Engineer: The target is a type II toxin-antitoxin system prevent-host-death family antitoxin from an unclassified Streptomyces, possibly just one domain of it.

Target sequence: MSTPEPSVERPSVTMDDIKNRWTERVVRPARSGTTQVVTYRGHDACKLMPAEEFEAFRESHPIATTEYKAYDAKRLRAEIVRACEEEGRAALVSAGGRRPVFAFVPLGYPAL

Starting nanobody, numbered sequentially: EVQLVESGGGLVQAGGSLRLSCVASGIDISIKFMAWYRQPPGNERDWVATILKKSVVYADSVKGRFTVSRDNAKNTLYLQMNSLEPEDTATYYCWDGTNDIWGQGTLVTVSS

The predicted pose of the binder on its target:
């Protein structure tokens, strides 16, 4: 008997997850190396990319980037996501002082 | 089939100007991470500039002299090169970084 093939579900987070489930849905997956798609208003809007991966790729493929602390990133999440979608800007987010954890990146931005 | 076709290269005197074009088919360049690269004779490819949506980033060596623009209606990426120097001599390539697709290149020769 074959089991149903599990659907291949890309990891994803909502704007509500970013606001209200930050540690479990954003930080922990980023620290484990997981890139996730951010959904916003019913569509894929951008990606959350682990900081180590983002920094490695950005060395050779520079992208306009704004740096945020976690508190500001949560508060300004809609503005950050719109800048990703509309302007092609990344946002590098730090927690615990100045340690980067992840970046918001436009969907079109490649990854290593 | 996705294709990128560069044109506009040629021979120019130092201090002169050229405009390169990259006409794309099979993709919508308005949503892709696009770049110009160049390969000087006998050397590795060097990054020149990146565009994603409204944001452009330039290599220090060309900043202030080169301008990237895009005509979405023509699905065409441009590189305006001013104040050309002999060190700008290279084959110039258009790159779709989202899909990792290269054009075949156009040769620019800057004579002293």
């Amino acid at each position: 008997m074959s089991t149903p093939e599990p659907s291949v579900e890309r990891p994803s987070v909502t704007m509500d997850d970013i606001k209200n489930r930050w540690t479990e849905r954003v930080v922990r997956p980023a620290r484990s190396g997981t890139t996730q798609v951010v959904t916003y208003r019913g569509h894929d809007a951008c990606k959350l990319m682990p900081a180590e991966e983002f920094e490695a790729f950005r060395e050779s493929h520079p992208i306009a980037t704004t740096e945020y602390k976690a508190y500001d990133a949560k508060r300004l999440r809609a503005e950050i996501v719109r800048a990703c979608e509309e302007e092609g800007r990344a946002a590098l987010v730090s927690a615990g002082g100045r340690r980067p954890v992840f970046a918001f990146v436009p969907l079109g931005y490649p990854a290593l | 089939e996705v294709q990128l076709v560069e044109s506009g290269g040629g021979l120019v005197q130092a201090g002169g100007s050229l405009r390169l074009s990259c006409v794309a088919s099979g993709i919508d360049i308005s949503i892709k991470f696009m770049a110009w690269y160049r390969q000087p004779p006998g050397n590795e490819r060097d990054w020149v500039a990146t565009i994603l949506k409204k944001s452009v980033v330039y290599a220090d060596s060309v900043k202030g002299r080169f301008t990237v623009s895009r005509d979405n209606a023509k699905n065409t990426l441009y590189l305006q090169m001013n104040s050309l120097e002999p060190e700008d001599t290279a084959t110039y390539y258009c790159w779709d970084g989202t899909n990792d697709i290269w054009g075949q290149g156009t040769l620019v020769t800057v004579s002293s």

Analyst: Every structure and binding outcome here comes from prediction, not measurement.

Engineer: What does changing the binder's leucine 52 to isoleucine, in CDR2, do to the strength of the complex?

Analyst: It is predicted to strengthen it. Leucine rests against the target's Gly88 and Pro106; isoleucine keeps both and adds Ile63 and Gly108. Branching nearer the backbone seems to fit this largely nonpolar patch better. This mutant becomes the parent, the design that later changes build on.

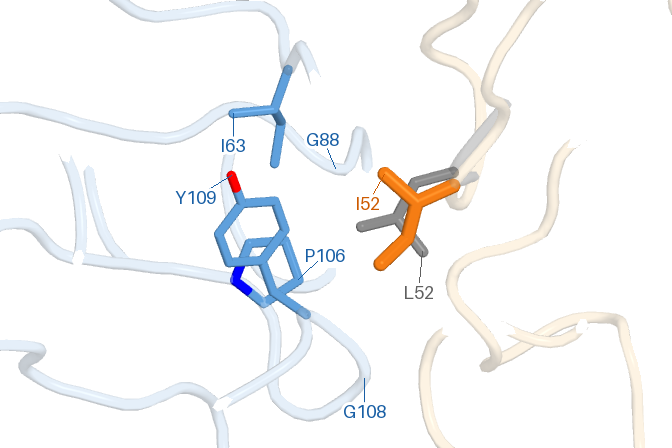
Leucine 52 to isoleucine, with the old side chain gray, the new one orange, and target residues including Ile63, Gly88, Pro106 and Gly108 blue. Dashes in these pictures mark polar contacts in a single prediction; only those that persist from model to model count as bonds in the text.

Engineer: Estimate whether lysine 53 to arginine, next door, improves, impairs or maintains binding.

Analyst: It likely maintains it. Both long, positive side chains lie along the target's Glu86, Glu87 and Gly88 and hydrogen-bond to the backbone of Glu85, so arginine appears to add nothing. Lysine stays.

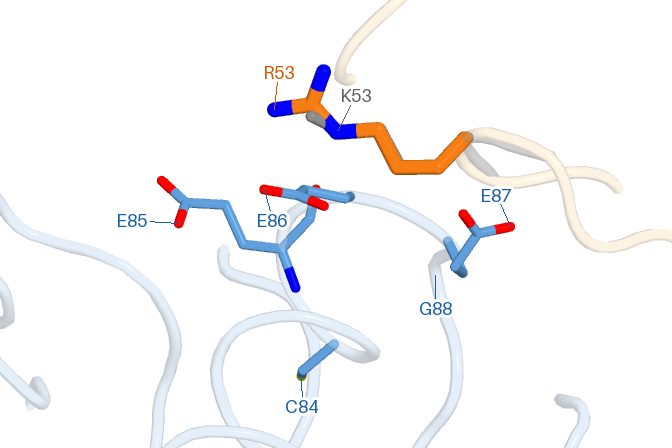
Lysine 53 to arginine, beside target residues Cys84 to Gly88.

Engineer: Would you expect lysine 53 to proline to loosen the binder's hold?

Analyst: Yes, severely, and the mutant gets no reliable placement on the target. Proline cannot supply lysine's hydrogen bond to the target's Glu85 or its positive charge near the glutamates, and it may also distort CDR2.

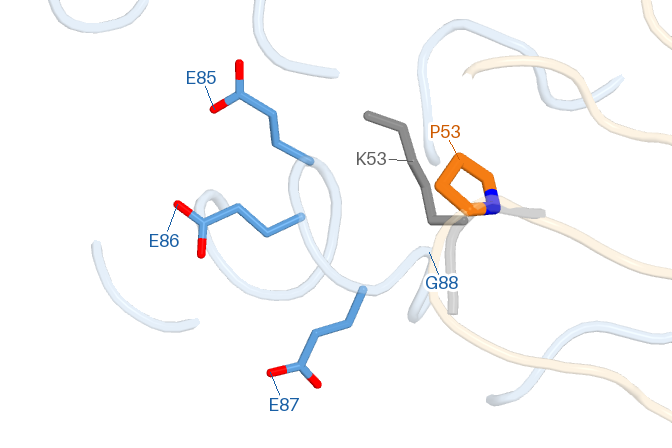
Lysine 53 to proline, laid onto the parent's pose near target residues Glu85 to Gly88.

Engineer: Is isoleucine 52 to valine likely to strengthen binding?

Analyst: No, it probably weakens it. Valine still meets the target's Ile63, Gly88 and Pro106 but loses Gly108, suggesting it is too short to fill the site. A hydrogen bond appears between the binder's Tyr37 and the target's His61, but doesn't compensate. Isoleucine stays.

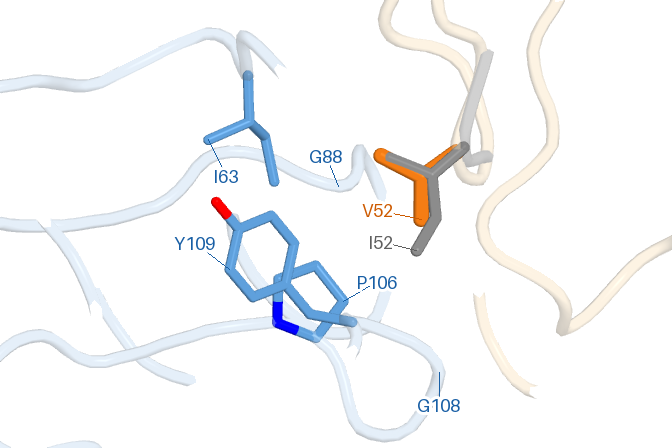
Isoleucine 52 to valine, among target residues Ile63, Gly88, Pro106 and Gly108.

Engineer: True or false: serine 55 to aspartate, also in CDR2, makes this a weaker binder.

Analyst: True, it is predicted to be far weaker, with no trustworthy model of the complex. Serine hydrogen-bonds to the backbone of the target's Glu87 through both its own backbone and its hydroxyl. Aspartate would replace that donor with a negative charge beside an acidic stretch, a plausible reason.

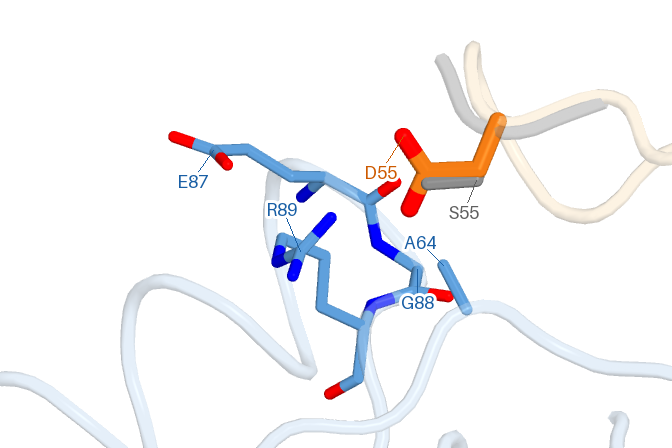
Serine 55 to aspartate, overlaid on the parent's pose near the target's Glu87, Gly88 and Arg89.

Engineer: Does threonine 50 to tyrosine, at the start of CDR2, reduce affinity?

Analyst: Yes, predicted affinity drops sharply, and the binding position becomes uncertain. In the parent, Thr50 hydrogen-bonds to the backbone of the target's Pro62. A large ring may simply not fit so close to that loop.

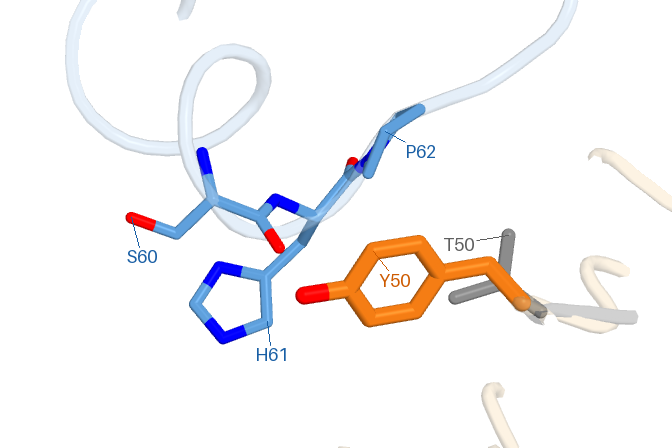
Threonine 50 to tyrosine, laid onto the parent's pose beside the target's Ser60, His61 and Pro62.

Engineer: What does isoleucine 52 to phenylalanine do to the complex?

Analyst: Nothing notable to its predicted strength. The ring keeps isoleucine's partners and reaches the target's Tyr109. Elsewhere the binder's Phe33 gains contact with Ile63, Lys53 with Glu85, and Trp95 with Pro110. There seems to be room for the ring, but the added contacts don't explain the flat result. The parent keeps isoleucine.

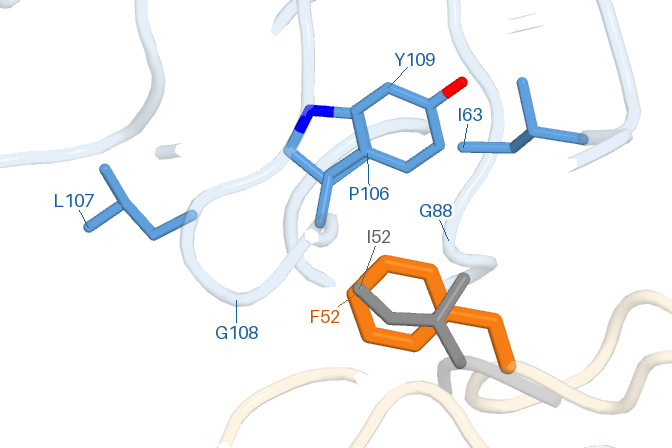
Isoleucine 52 to phenylalanine, with the target's Ile63, Gly88 and Pro106 to Tyr109.

Engineer: How would you estimate the effect of phenylalanine 33 to tyrosine, in CDR1, together with valine 56 to threonine, in CDR2?

Analyst: Binding likely improves. Tyrosine keeps the ring contacts with the target's His61, Tyr109 and Pro110, adds Pro62, and hydrogen-bonds to the backbone of His61 and Pro62. That comes despite the binder's Thr50 losing its bond to Pro62, Ile52 leaving Ile63, and Val57 leaving Pro62. Neither residue at 56 has a steady target contact, so the new hydroxyl at 33 is a tempting explanation, but the changes aren't tested separately. Both go into the new parent.

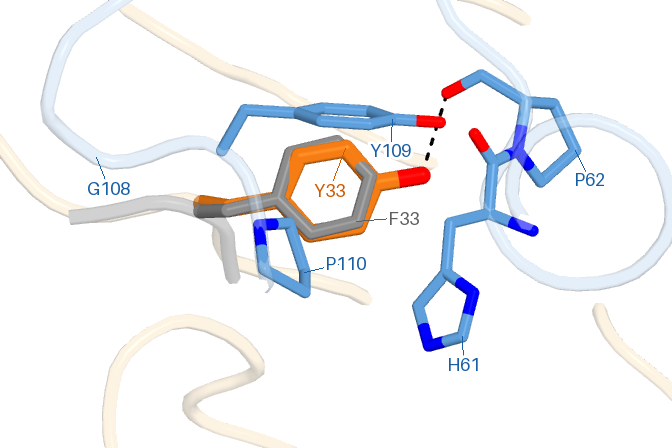
Phenylalanine 33 to tyrosine, near the target's His61, Pro62, Tyr109 and Pro110.

Engineer: Would valine 57 to threonine, in CDR2, loosen the hold?

Analyst: Yes, it is expected to. Valine sits against the target's Ile63 and Ala64, while threonine only grazes Pro62 and Ala64. The two are similar in shape, so this nonpolar spot probably prefers a methyl to a hydroxyl. Valine stays.

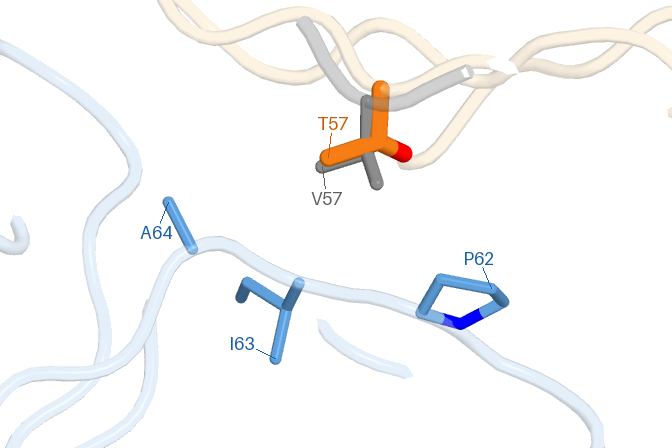
Valine 57 to threonine, beside the target's Pro62, Ile63 and Ala64.

Engineer: Is lysine 53 to glycine, with glycine 97 to serine in CDR3, likely to strengthen binding?

Analyst: No, it probably weakens it greatly, and no dependable complex emerges. Glycine at 53 removes the side chain that runs along the target's glutamates. Serine adds bulk where Gly97 just brushes the target's Pro110. Either could be responsible.

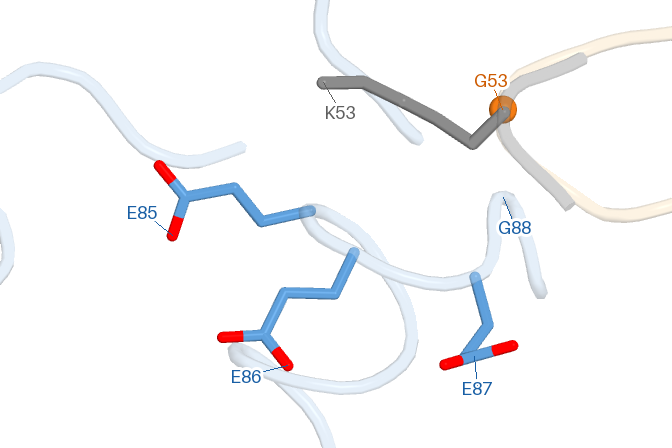
Lysine 53 to glycine, next to target residues Glu85 to Gly88.

Engineer: True or false: glycine 97 to tyrosine, alone, weakens binding.

Analyst: True, and by a lot in the prediction, which cannot place this mutant with confidence. Glycine's faint contact with the target's Pro110 is little to lose. More likely the ring crowds the interface, or CDR3 needs glycine's flexibility.

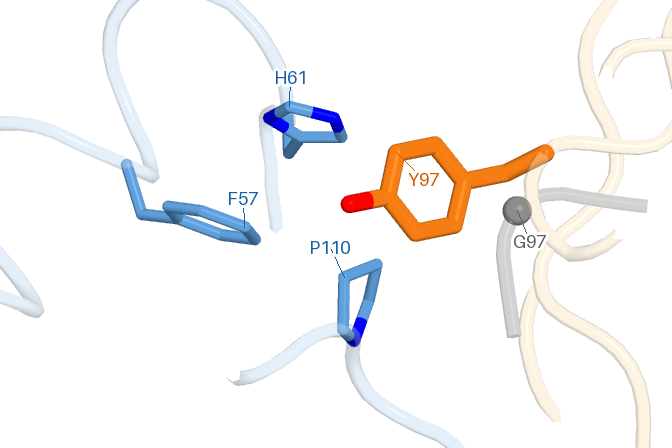
Glycine 97 to tyrosine, near the target's Phe57, His61 and Pro110.

Engineer: With Tyr33 and Thr56 now in the parent, does isoleucine 52 to phenylalanine reduce affinity?

Analyst: No, it raises the predicted affinity. Here isoleucine touches only the target's Gly88, Pro106 and Gly108; phenylalanine recovers Ile63 and adds Tyr109. The binder's Lys53 gains contact with Glu85 and Val57 regains Pro62, though Tyr33 loses its bond to His61. The ring may fill space that opened with the changes at 33 and 56, which would explain why it was neutral earlier. This mutant is the new parent.

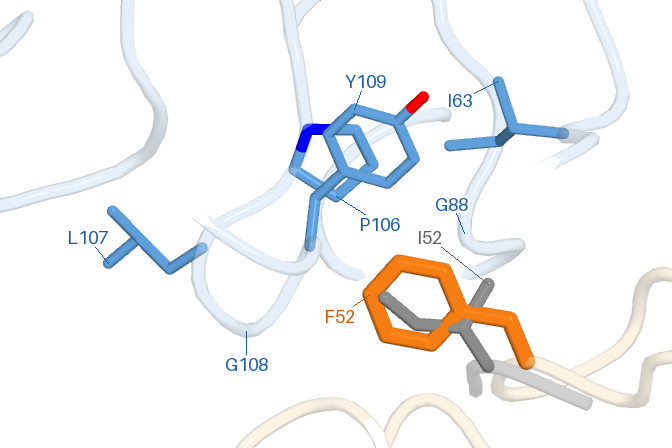
Isoleucine 52 to phenylalanine in the Tyr33 parent, with the target's Ile63, Gly88 and Pro106 to Tyr109.

Engineer: What do lysine 54 to isoleucine and serine 55 to tyrosine do together?

Analyst: They greatly weaken the predicted complex, leaving its arrangement uncertain. Both original CDR2 residues pair backbone to backbone with the target's Glu87, and Lys54 also lies against Glu86 and Glu87. Losing the charge, losing serine's side-chain bond or adding bulk could each upset that pairing.

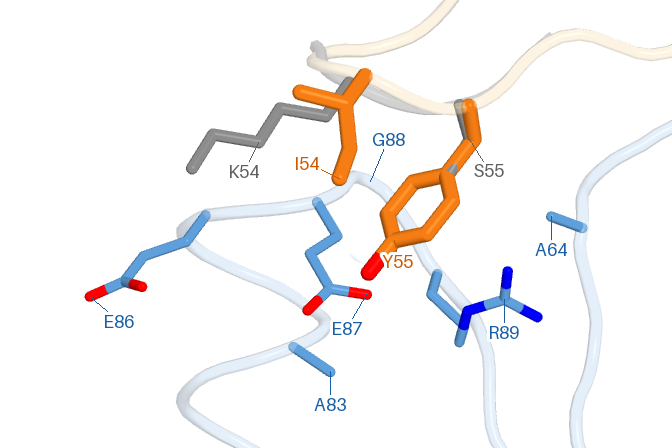
Lysine 54 to isoleucine and serine 55 to tyrosine, overlaid on the parent's pose near target residues Glu86 to Arg89.

Engineer: Does phenylalanine 52 to leucine, with tryptophan 95 to asparagine in CDR3, improve, impair or maintain binding?

Analyst: It likely impairs it badly; no convincing bound model remains. Two rings go at once: Phe52, which spans the target's Ile63 to Tyr109 patch, and Trp95, which covers its His61 and Pro110. Leucine sits at 52 in the starting design, which does dock, so suspicion falls on losing tryptophan, though that change isn't isolated.

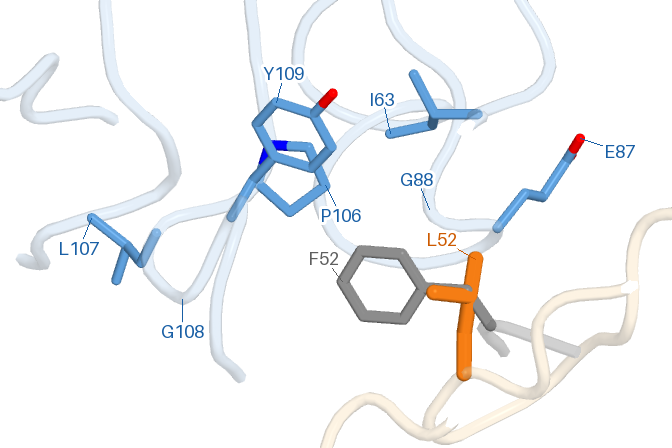
Phenylalanine 52 to leucine, among the target's Ile63, Gly88 and Pro106 to Tyr109.

Engineer: Would you expect tyrosine 33 to isoleucine to loosen the hold?

Analyst: Yes, drastically, with no settled position on the target. Tyrosine bridges the target's His61 and Pro62 to Tyr109 and Pro110, and hydrogen-bonds to the Pro62 backbone. Phenylalanine also supports a complex, so the loss of the broad, flat ring probably matters beyond the hydroxyl.

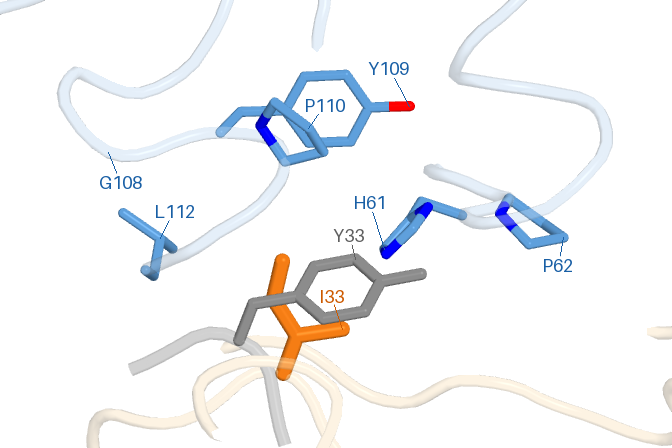
Tyrosine 33 to isoleucine, near the target's His61, Pro62, Tyr109 and Pro110.

Engineer: Is phenylalanine 52 to methionine, plus threonine 98 to tyrosine in CDR3, likely to strengthen binding?

Analyst: No, it probably makes it much weaker, and the model of the complex is unreliable. Methionine swaps a rigid ring for a flexible chain. Tyrosine replaces a small residue that touches the target's Gly108 and hydrogen-bonds to its backbone. Their effects can't be separated.

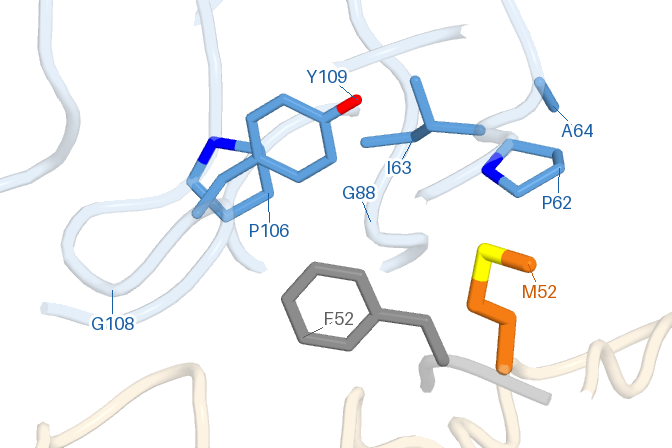
Phenylalanine 52 to methionine, with the target's Ile63, Gly88, Pro106, Gly108 and Tyr109.

Engineer: True or false: serine 55 to glycine with valine 57 to threonine makes a weaker binder.

Analyst: True, far weaker by prediction, although it still docks. Gly55 keeps the backbone pairing with the target's Glu87 but loses the hydroxyl's bond. Thr57 retains Pro62 and gives up Ile63 and Ala64. The binder's Tyr33 regains its bond to His61, which isn't enough. Threonine 57 alone hurt an earlier parent, so both changes may contribute. The parent stands.

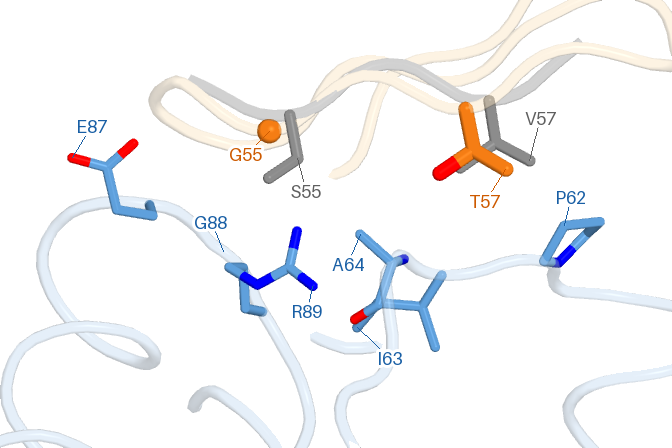
Serine 55 to glycine and valine 57 to threonine, near target residues Pro62 to Ala64 and Glu87 to Arg89.

Engineer: Which design is best overall?

Analyst: The parent carrying phenylalanine 33 to tyrosine, leucine 52 to phenylalanine and valine 56 to threonine. It is predicted to bind far better than the start, with a confidently modelled interface.

Its sequence is: EVQLVESGGGLVQAGGSLRLSCVASGIDISIKYMAWYRQPPGNERDWVATIFKKSTVYADSVKGRFTVSRDNAKNTLYLQMNSLEPEDTATYYCWDGTNDIWGQGTLVTVSS

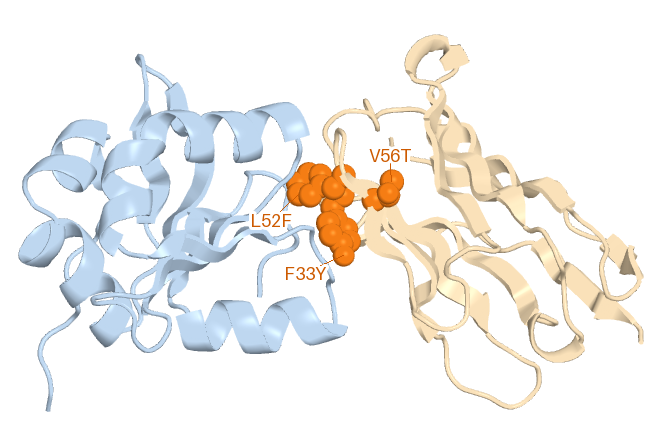
The whole final complex, with the target pale blue, the binder pale orange, and side chains that differ from the start as orange spheres.

Engineer: What does this target want from a binder?

Analyst: The predictions favor an aromatic ring at binder position 33, bridging the target's His61 and Pro62 to Tyr109 and Pro110. They favor a sizeable hydrophobic residue at 52, among the target's Ile63, Gly88, Pro106 and Gly108, with phenylalanine best alongside Tyr33 and Thr56. The target's acidic stretch, Glu85 to Glu87, suits lysine or arginine at 53, with the binder's Lys54 and Ser55 pairing with the Glu87 backbone. Nonpolar Val57 covers the target's Pro62 to Ala64. The binder's Trp47 on Pro62, Trp95 on His61 and Pro110, and Thr98 on Gly108 complete the interface, though none is tested alone.

The predictions argue against losing the ring at 33, shrinking 52 to valine, proline at 53, negative charge at 55, a polar residue at 57, and bulky rings at 50 or 97.